The target was the XisI protein of Cuspidothrix issatschenkoi.

Target sequence: MDRIETYRNMIRNALKSYLDISYANANIRNRAAFDSESDQYLIISEGWAEKKHLHSCLIHIEIINGKVWIQCDNTEYGVANELMQSGIPKEDIVLGFHEPNVRQYTGFAVA

Starting binder sequence: MDKKEKLMEKLKIFLEELKENPEFSESPGLRRVAFEDTFYKVVLEFEIKDLKIVEELLKLARELYKRYFAQ

Predicted structure:
Amino acid sequence: MDRIETYRNMIRNALKSYLDISYANANIRNRAAFDSESDQYLIISEGWAEKKHLHSCLIHIEIINGKVWIQCDNTEYGVANELMQSGIPKEDIVLGFHEPNVRQYTGFAVA
Amino acid sequence: MDKKEKLMEKLKIFLEELKENPEFSESPGLRRVAFEDTFYKVVLEFEIKDLKIVEELLKLARELYKRYFAQ
């Protein structure tokens, strides 16, 4: 299995764990949208808290030029750790939700 | 006060702001992202360029964050 297909599997497996999260409001759930043709991997939180419609991106990961870009990560503990535990090296992970000029200080890849 | 102490003092002030903001009390993920984003902005502001020092400070900052929001 080539390196990129390995990363695709690791991303899908890491993100699937967020589908099982229970919220205090039972009307909120996480939904996955995974597309390996475009290498877009999303977890969307959707539902209702009383009368308020809640719809937001929990996680957005994409593969760009052989690296794993975390474009959105609103998880409590951060998804980058789960990707590293799956075996994706830090030098192949970019924290895309941080502005470019701070990425050099994160210890992850810049681009 | 050295750069490390000034940085930690700014983070404490921001943690008090996060604690007082109900938006972040209901969204721990947003609270974490806001805190970490502020940490890196302060690193830039104080021109701390040594990555080993930044990594060390991040560990201290995360420890401080946990103490503010843990039981």
């Amino acid at each position: 299995m080539d390196r990129i297909e390995t990363y695709r599997n690791m991303i899908r497996n890491a993100l699937k764990s967020y589908l099982d999260i229970s919220y205090a409001n039972a009307n909120i759930r996480n939904r996955a949208a995974f597309d390996s043709e475009s290498d877009q991997y999303l977890i969307i939180s959707e539902g209702w808290a009383e009368k308020k419609h809640l719809h937001s991106c929990l996680i957005h990961i994409e593969i760009i030029n052989g690296k794993v870009w975390i474009q959105c990560d609103n998880t409590e503990y951060g998804v980058a750790n789960e990707l590293m535990q799956s075996g994706i090296p830090k030098e192949d992970i970019v924290l895309g939700f941080h502005e470019p000029n701070v990425r050099q200080y994160t210890g992850f890849a810049v681009a | 006060m050295d750069k490390k102490e000034k940085l930690m003092e700014k983070l404490k002030i921001f943690l008090e702001e996060l604690k007082e903001n109900p938006e972040f009390s209901e969204s721990p993920g947003l609270r974490r992202v806001a805190f970490e984003d502020t940490f890196y902005k302060v690193v830039l502001e104080f021109e701390i360029k040594d990555l080993k020092i930044v990594e060390e400070l991040l560990k201290l900052a995360r420890e401080l964050y946990k103490r503010y929001f843990a039981q």

Every structure described here, and every effect on binding, was computed rather than measured.

## Round 1: R32K

Arg32, in the binder's third helix, formed a salt bridge with the target's Asp73, hydrogen-bonded to the backbone of Asp73, Thr75 and Glu76, and lay against Glu76 and Tyr77. Replacing it with lysine was predicted to be deleterious, and the complex could not be modelled reliably. Lysine kept the charge, so the site probably also required arginine's flat guanidinium group, which can donate hydrogen bonds in several directions.

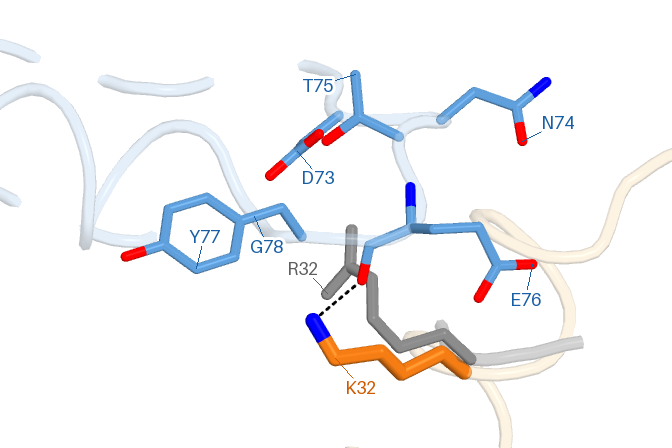
R32K beside target residues Asp73 to Gly78, with the old side chain in gray, the new one in orange and the target in blue. The close-ups each come from a single predicted structure, whose polar contacts are dashed; a bond that most other predictions lack is treated as absent in the text.

## Round 2: V43K + L44W

Further along that helix, Val43 rested on the target's Tyr105, while Leu44 met Asn101, Val102 and Tyr105. The variant ranked lower, and its placement was uncertain. A charge beside the tyrosine ring or the bulk of tryptophan could have been responsible.

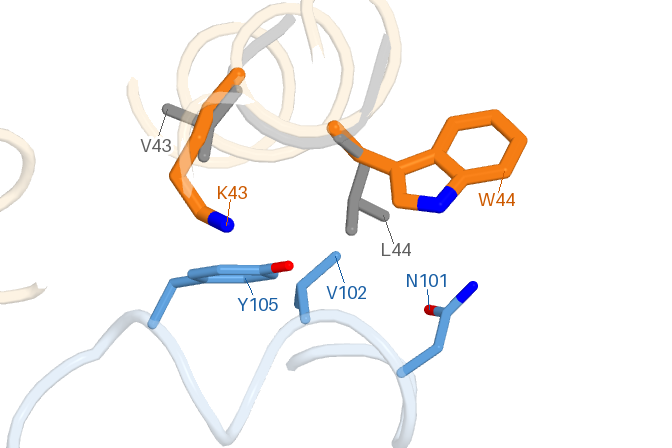
V43K + L44W overlaid on the earlier pose, near the target's Asn101, Val102 and Tyr105.

## Round 3: Y40K + L44F

The binder's Tyr40 spanned target residues His98, Val102, Tyr105 and Thr106, next to the patch covered by Leu44. Substituting both underperformed in silico and gave no dependable binding mode. Losing the broad ring at position 40 was a plausible cause, although crowding by Phe44 could not be excluded.

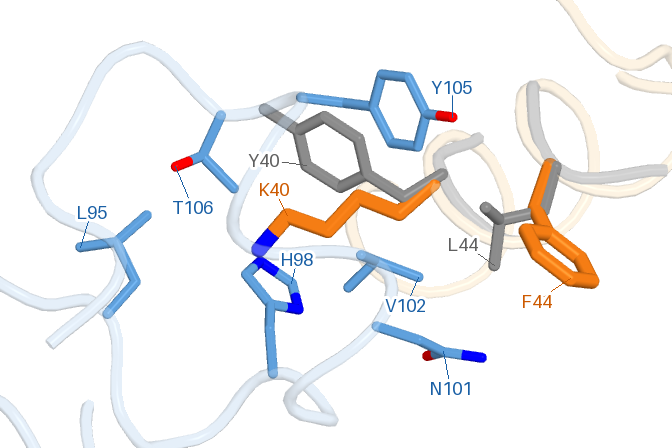
Y40K + L44F overlaid on the earlier pose, with the target's His98, Val102, Tyr105 and Thr106.

## Round 4: R32A

Alanine removed the part of the binder's Arg32 that reached the target's Asp73 and the adjoining loop. This substitution ranked lower, with no trustworthy model of the complex. A methyl group can supply neither charge nor hydrogen bonds, which supported reading the arginine as an anchor.

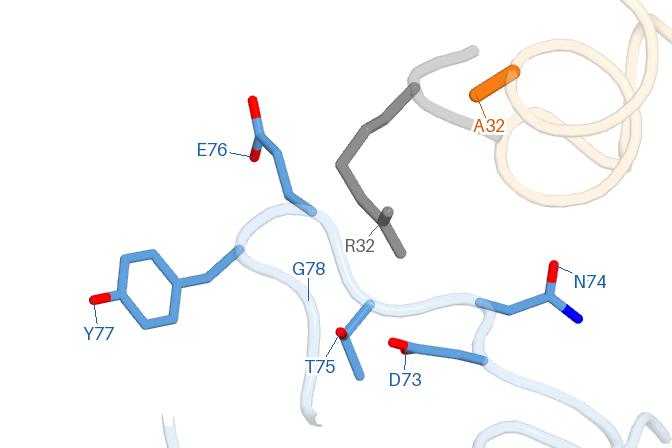
R32A with target residues Asp73 to Gly78.

## Round 5: L30K + F46L

In the binder's third helix, Leu30 only grazed the target's Asn74, and Phe46 had no persistent contact with the target. The pair was predicted to be beneficial and became the working design. Lys30 settled against Asn74, whereas Leu46 stayed out of the interface. Lysine may have suited this polar, acidic stretch better than leucine, but neither substitution was tested alone.

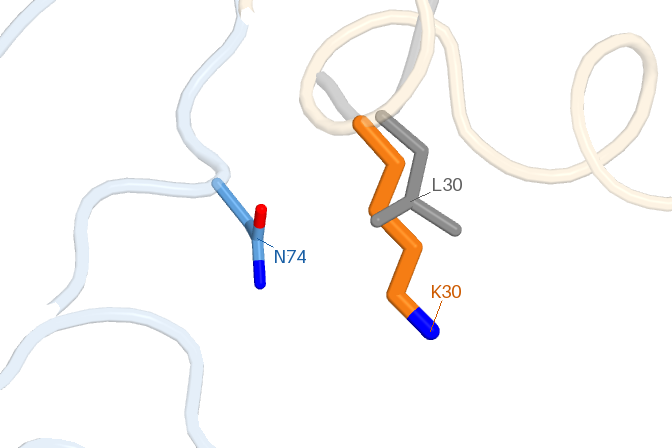
L30K next to the target's Asn74.

## Round 6: R32Y + V33Q

The binder's Arg32 still held the target's Asp73 and neighboring backbone, and Val33 leaned on the target's Phe97. Changing both was predicted to be deleterious, and no reliable arrangement emerged. Tyrosine could not reproduce the salt bridge, and glutamine may have been a poor partner for the phenyl ring, though the loss of arginine alone could have sufficed.

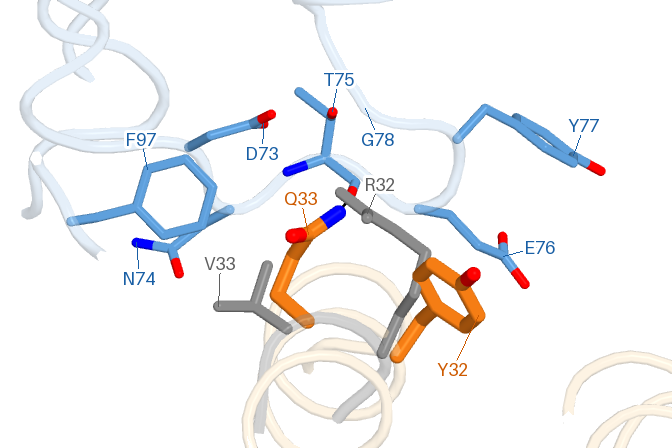
R32Y + V33Q with target residues Asp73 to Gly78 and Phe97.

## Round 7: R32S + L51F

Here the Arg32 anchor was replaced together with Leu51, which touched the target's Tyr105 from the binder's fourth helix. The variant underperformed the working design in silico and could not be positioned with confidence. Serine, short and uncharged, was unlikely to replace the arginine's bonds, leaving the effect of Phe51 unknown.

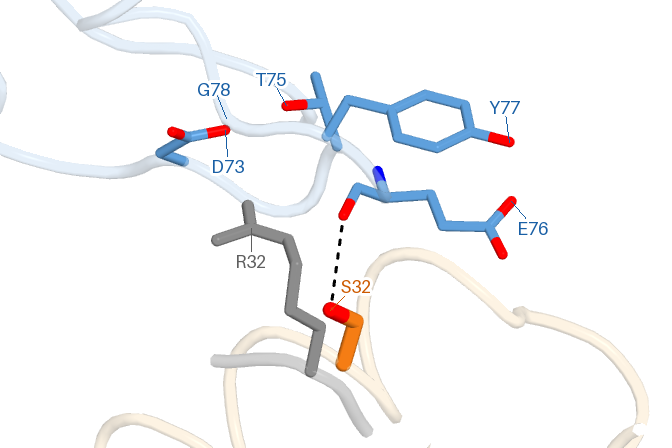
R32S near the target's Asp73, Thr75, Glu76 and Tyr77.

## Round 8: R32A + L51H

The same binder residues, Arg32 at the target's Asp73 and Leu51 at its Tyr105, became alanine and histidine. This combination ranked lower, again without a credible model. Since R32A had already been unfavorable alone, the result said little about histidine.

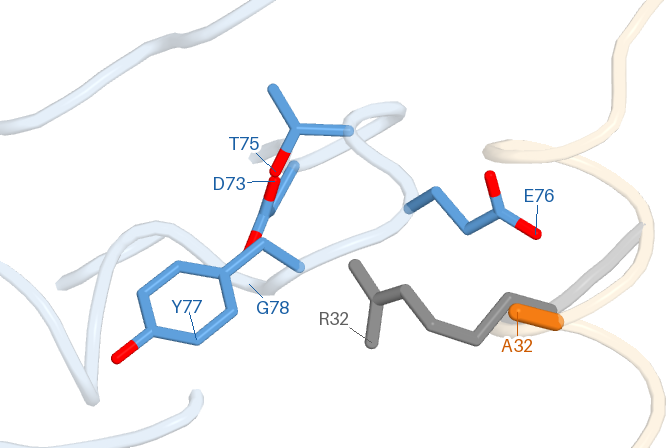
R32A near the target's Asp73, Thr75, Glu76 and Tyr77.

## Round 9: L44K

In the working design, Leu44 lay against the target's Val102 and Tyr105. Lysine at this position outperformed it in silico and was carried forward. Lys44 retained those contacts and reached Asn101, although the binder's Val54 slipped away from Tyr105. Its flexible hydrocarbon stem probably stood in for leucine while its charged tip suited the polar surroundings.

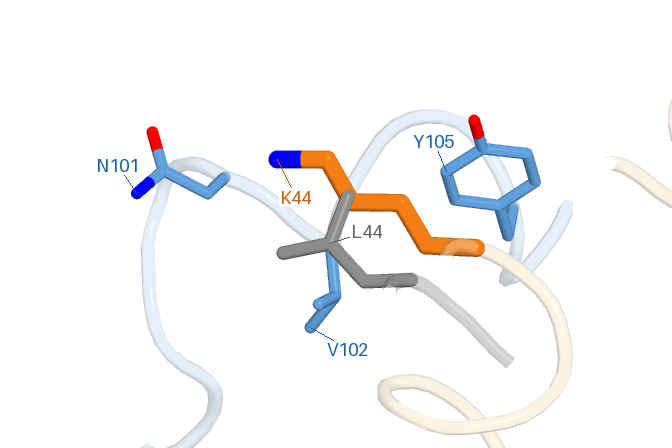
L44K with the target's Asn101, Val102 and Tyr105.

## Round 10: G29T + E55D

Gly29, in the binder's third helix, skimmed the target's Asn74, Thr75 and Glu76, while Glu55 in the fourth had no lasting contact. The variant ranked far lower. Thr29 touched and hydrogen-bonded to Asn74, Asp55 brushed Thr106, and the binder's Asp37 met Glu99. However, Lys30 left Asn74, and Arg32 lost both its salt bridge and its bond to the Thr75 backbone. The branched threonine may have displaced the anchor, at a cost the new contacts did not repay, though E55D could have contributed.

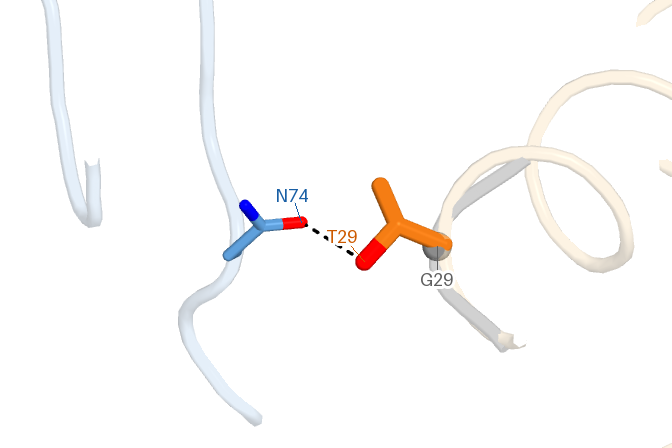
G29T beside the target's Asn74, with the old binder superimposed on the new pose.

## Round 11: L15F + K59A

Neither Leu15, in the binder's first helix, nor Lys59, in its fourth, consistently touched the target. Substituting them was predicted to be beneficial, and both changes entered the working design. The new residues also lay outside the interface, so contacts did not explain the gain; an effect on the binder's own fold was one possibility.

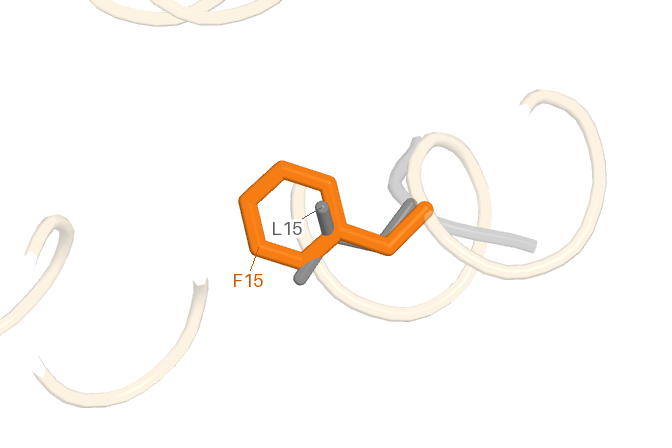
L15F, with no target residue near enough to be shown.

## Round 12: K41Y + E55H

By this stage, the binder's Lys41 lay against the target's Glu99 and formed a salt bridge with it, and Glu55 formed one with the target's Lys90. The double substitution underperformed in silico. Tyr41 hydrogen-bonded to Glu99 and touched it and Val102, His55 bonded to the Thr106 backbone, and the binder's Lys44 lost Val102. Hydrogen bonds apparently made a poor exchange for the charge pairs, though the positions could not be judged separately.

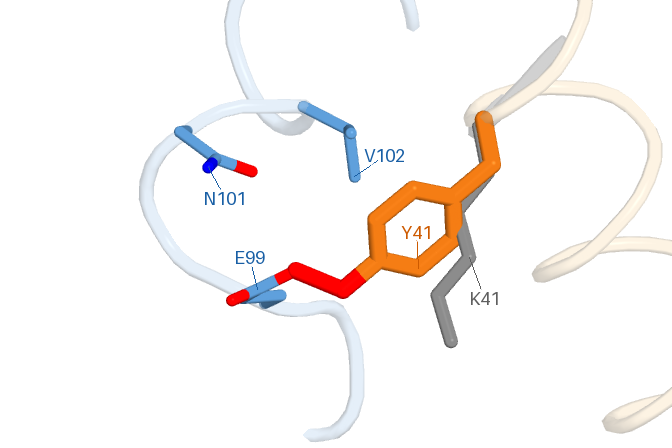
K41Y with the target's Glu99, Asn101 and Val102.

## Round 13: R32T + I48L

The binder's Arg32 remained bonded to the target's Asp73, Thr75 and Glu76, whereas Ile48, in a binder loop, only just reached the target's Tyr105. Replacing them was predicted to be strongly deleterious and left the binding mode unresolved. Threonine's lack of reach and charge was a likelier cause than the conservative change in the loop.

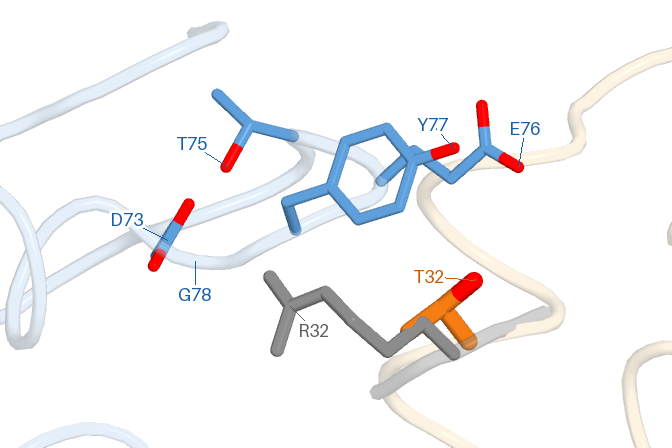
R32T near the target's Asp73, Thr75, Glu76 and Tyr77.

## Round 14: G29A + R32Q

Both binder positions faced the target's Asn74 to Glu76 loop, which Gly29 approached lightly and Arg32 held through backbone hydrogen bonds. The variant ranked far lower and yielded no reliable complex. Glutamine can donate hydrogen bonds but is shorter than arginine and neutral, and the added methyl at position 29 may also have crowded the loop.

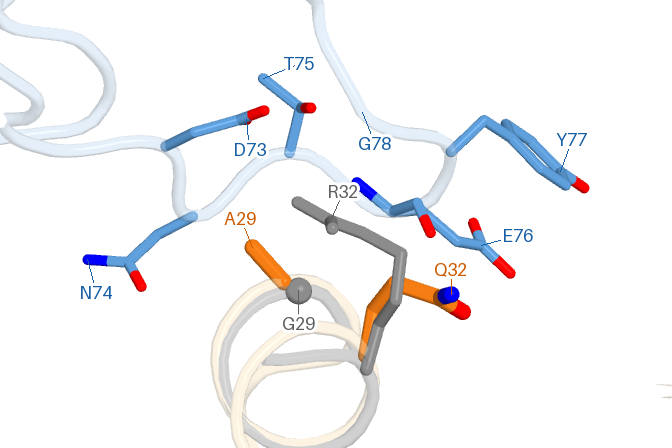
G29A + R32Q overlaid on the earlier pose, with target residues Asp73 to Gly78.

## Round 15: K30Y

The binder's Lys30 now made only glancing contact with the target's Asn74. Tyrosine in its place underperformed in silico, despite resting more fully on Asn74. As in the comparison with leucine, a flexible positive side chain seemed to matter more here than hydrophobic surface.

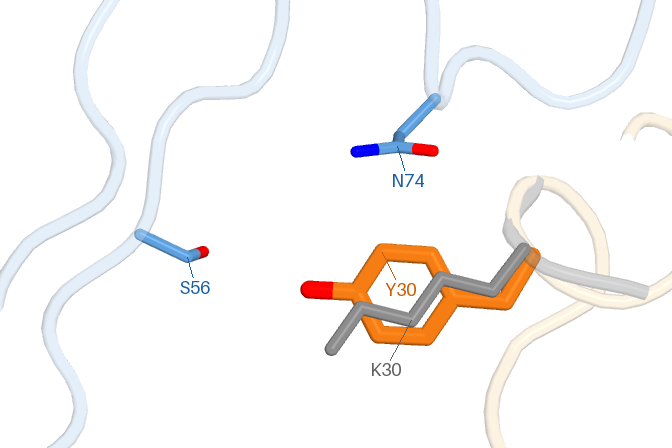
K30Y with the target's Ser56 and Asn74.

## Round 16: V54L

Val54, in the binder's fourth helix, sat at the limit of contact with the target's Tyr105. Extending it to leucine was predicted to be neutral, and the working design kept valine. Leu54 reached the ring and the binder's Leu51 gained contact with Gly107, but these additions evidently counted for little.

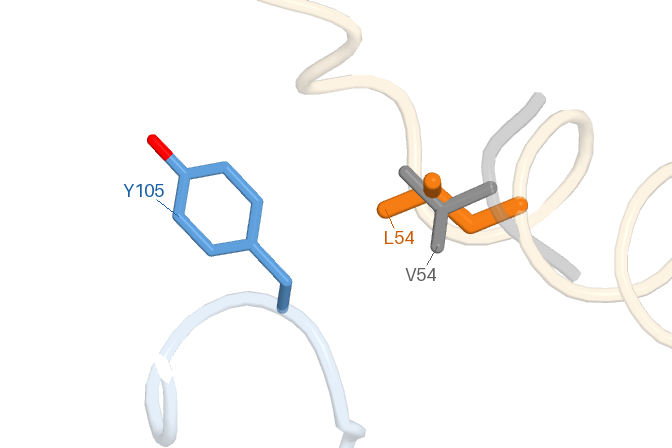
V54L beside the target's Tyr105.

## Round 17: D37S + V54I

Asp37, in the binder's third helix, grazed the target's His98, much as Val54 did its Tyr105. This pair outperformed the working design in silico and was retained. Ile54 rested on Tyr105, while Ser37 remained marginal to His98. The binder's Glu36 gained a hydrogen bond to His98, and Lys41 kept its salt bridge with Glu99 but no longer nestled against it. Because leucine had also reached Tyr105 without benefit, the gain may have reflected isoleucine's shape or the removal of a negative charge near Glu99.

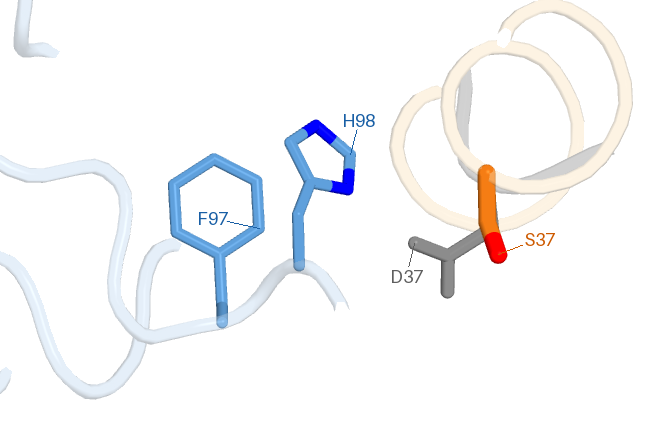
D37S with the target's Phe97 and His98.

## Round 18: L60E

Leu60, in the binder's fourth helix, made no sustained contact with the target. Glutamate there ranked lower and was not kept. It did not engage the target either, but the bond between the binder's Glu36 and the target's His98 disappeared. The effect was presumably indirect, perhaps through disturbed packing among the binder's helices.

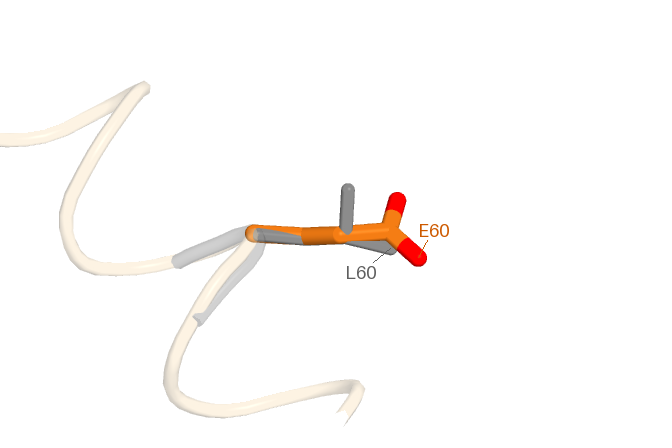
L60E, with no target residue near enough to be shown.

## The resulting design and the target's preferences

The best design came from round 17 and carried L15F + L30K + D37S + L44K + F46L + V54I + K59A. It ranked far higher than the starting binder, and its interface was predicted with confidence.

Final binder sequence: MDKKEKLMEKLKIFFEELKENPEFSESPGKRRVAFESTFYKVVKELEIKDLKIIEELLALARELYKRYFAQ

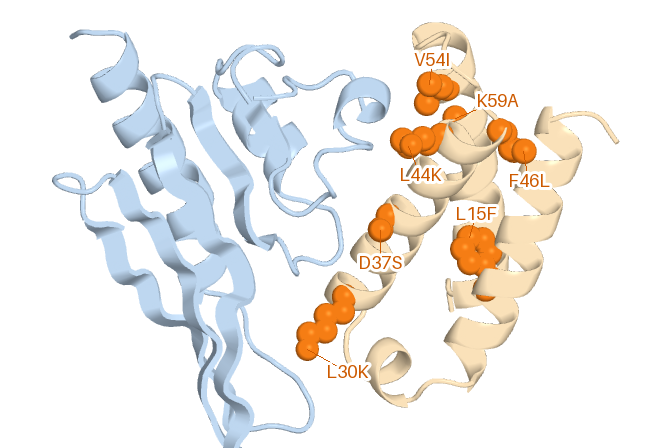
The whole final complex, with the target in pale blue, the binder in pale orange and side chains that differ from the start as orange spheres.

Above all, the predictions favored arginine at binder position 32, paired with the target's Asp73 and bonded to the nearby backbone. Every variant lacking it ranked lower, even with lysine. Around it, they favored glycine at 29, although its replacements were never isolated, and lysine at 30. The binder's Pro28 and Val33 supplied nonpolar contacts with the target's Glu76 and Phe97.

The other main patch centered on the target's Tyr105, where the favored binder offered an aromatic ring at 40, aliphatic side chains at 43, 51 and 54, and lysine at 44. Only the lysine was shown to be beneficial on its own. Between the patches, the binder's Glu36 and Lys41 provided polar partners for the target's His98 and Glu99.

The predictions argued against replacing Arg32, placing tyrosine at 30 or introducing glutamate at 60. Less certainly, since these changes came in pairs, they disfavored a side chain at 29, lysine at 40 or 43, large rings at 44, and giving up the salt bridges at 41 and 55 for additional contacts.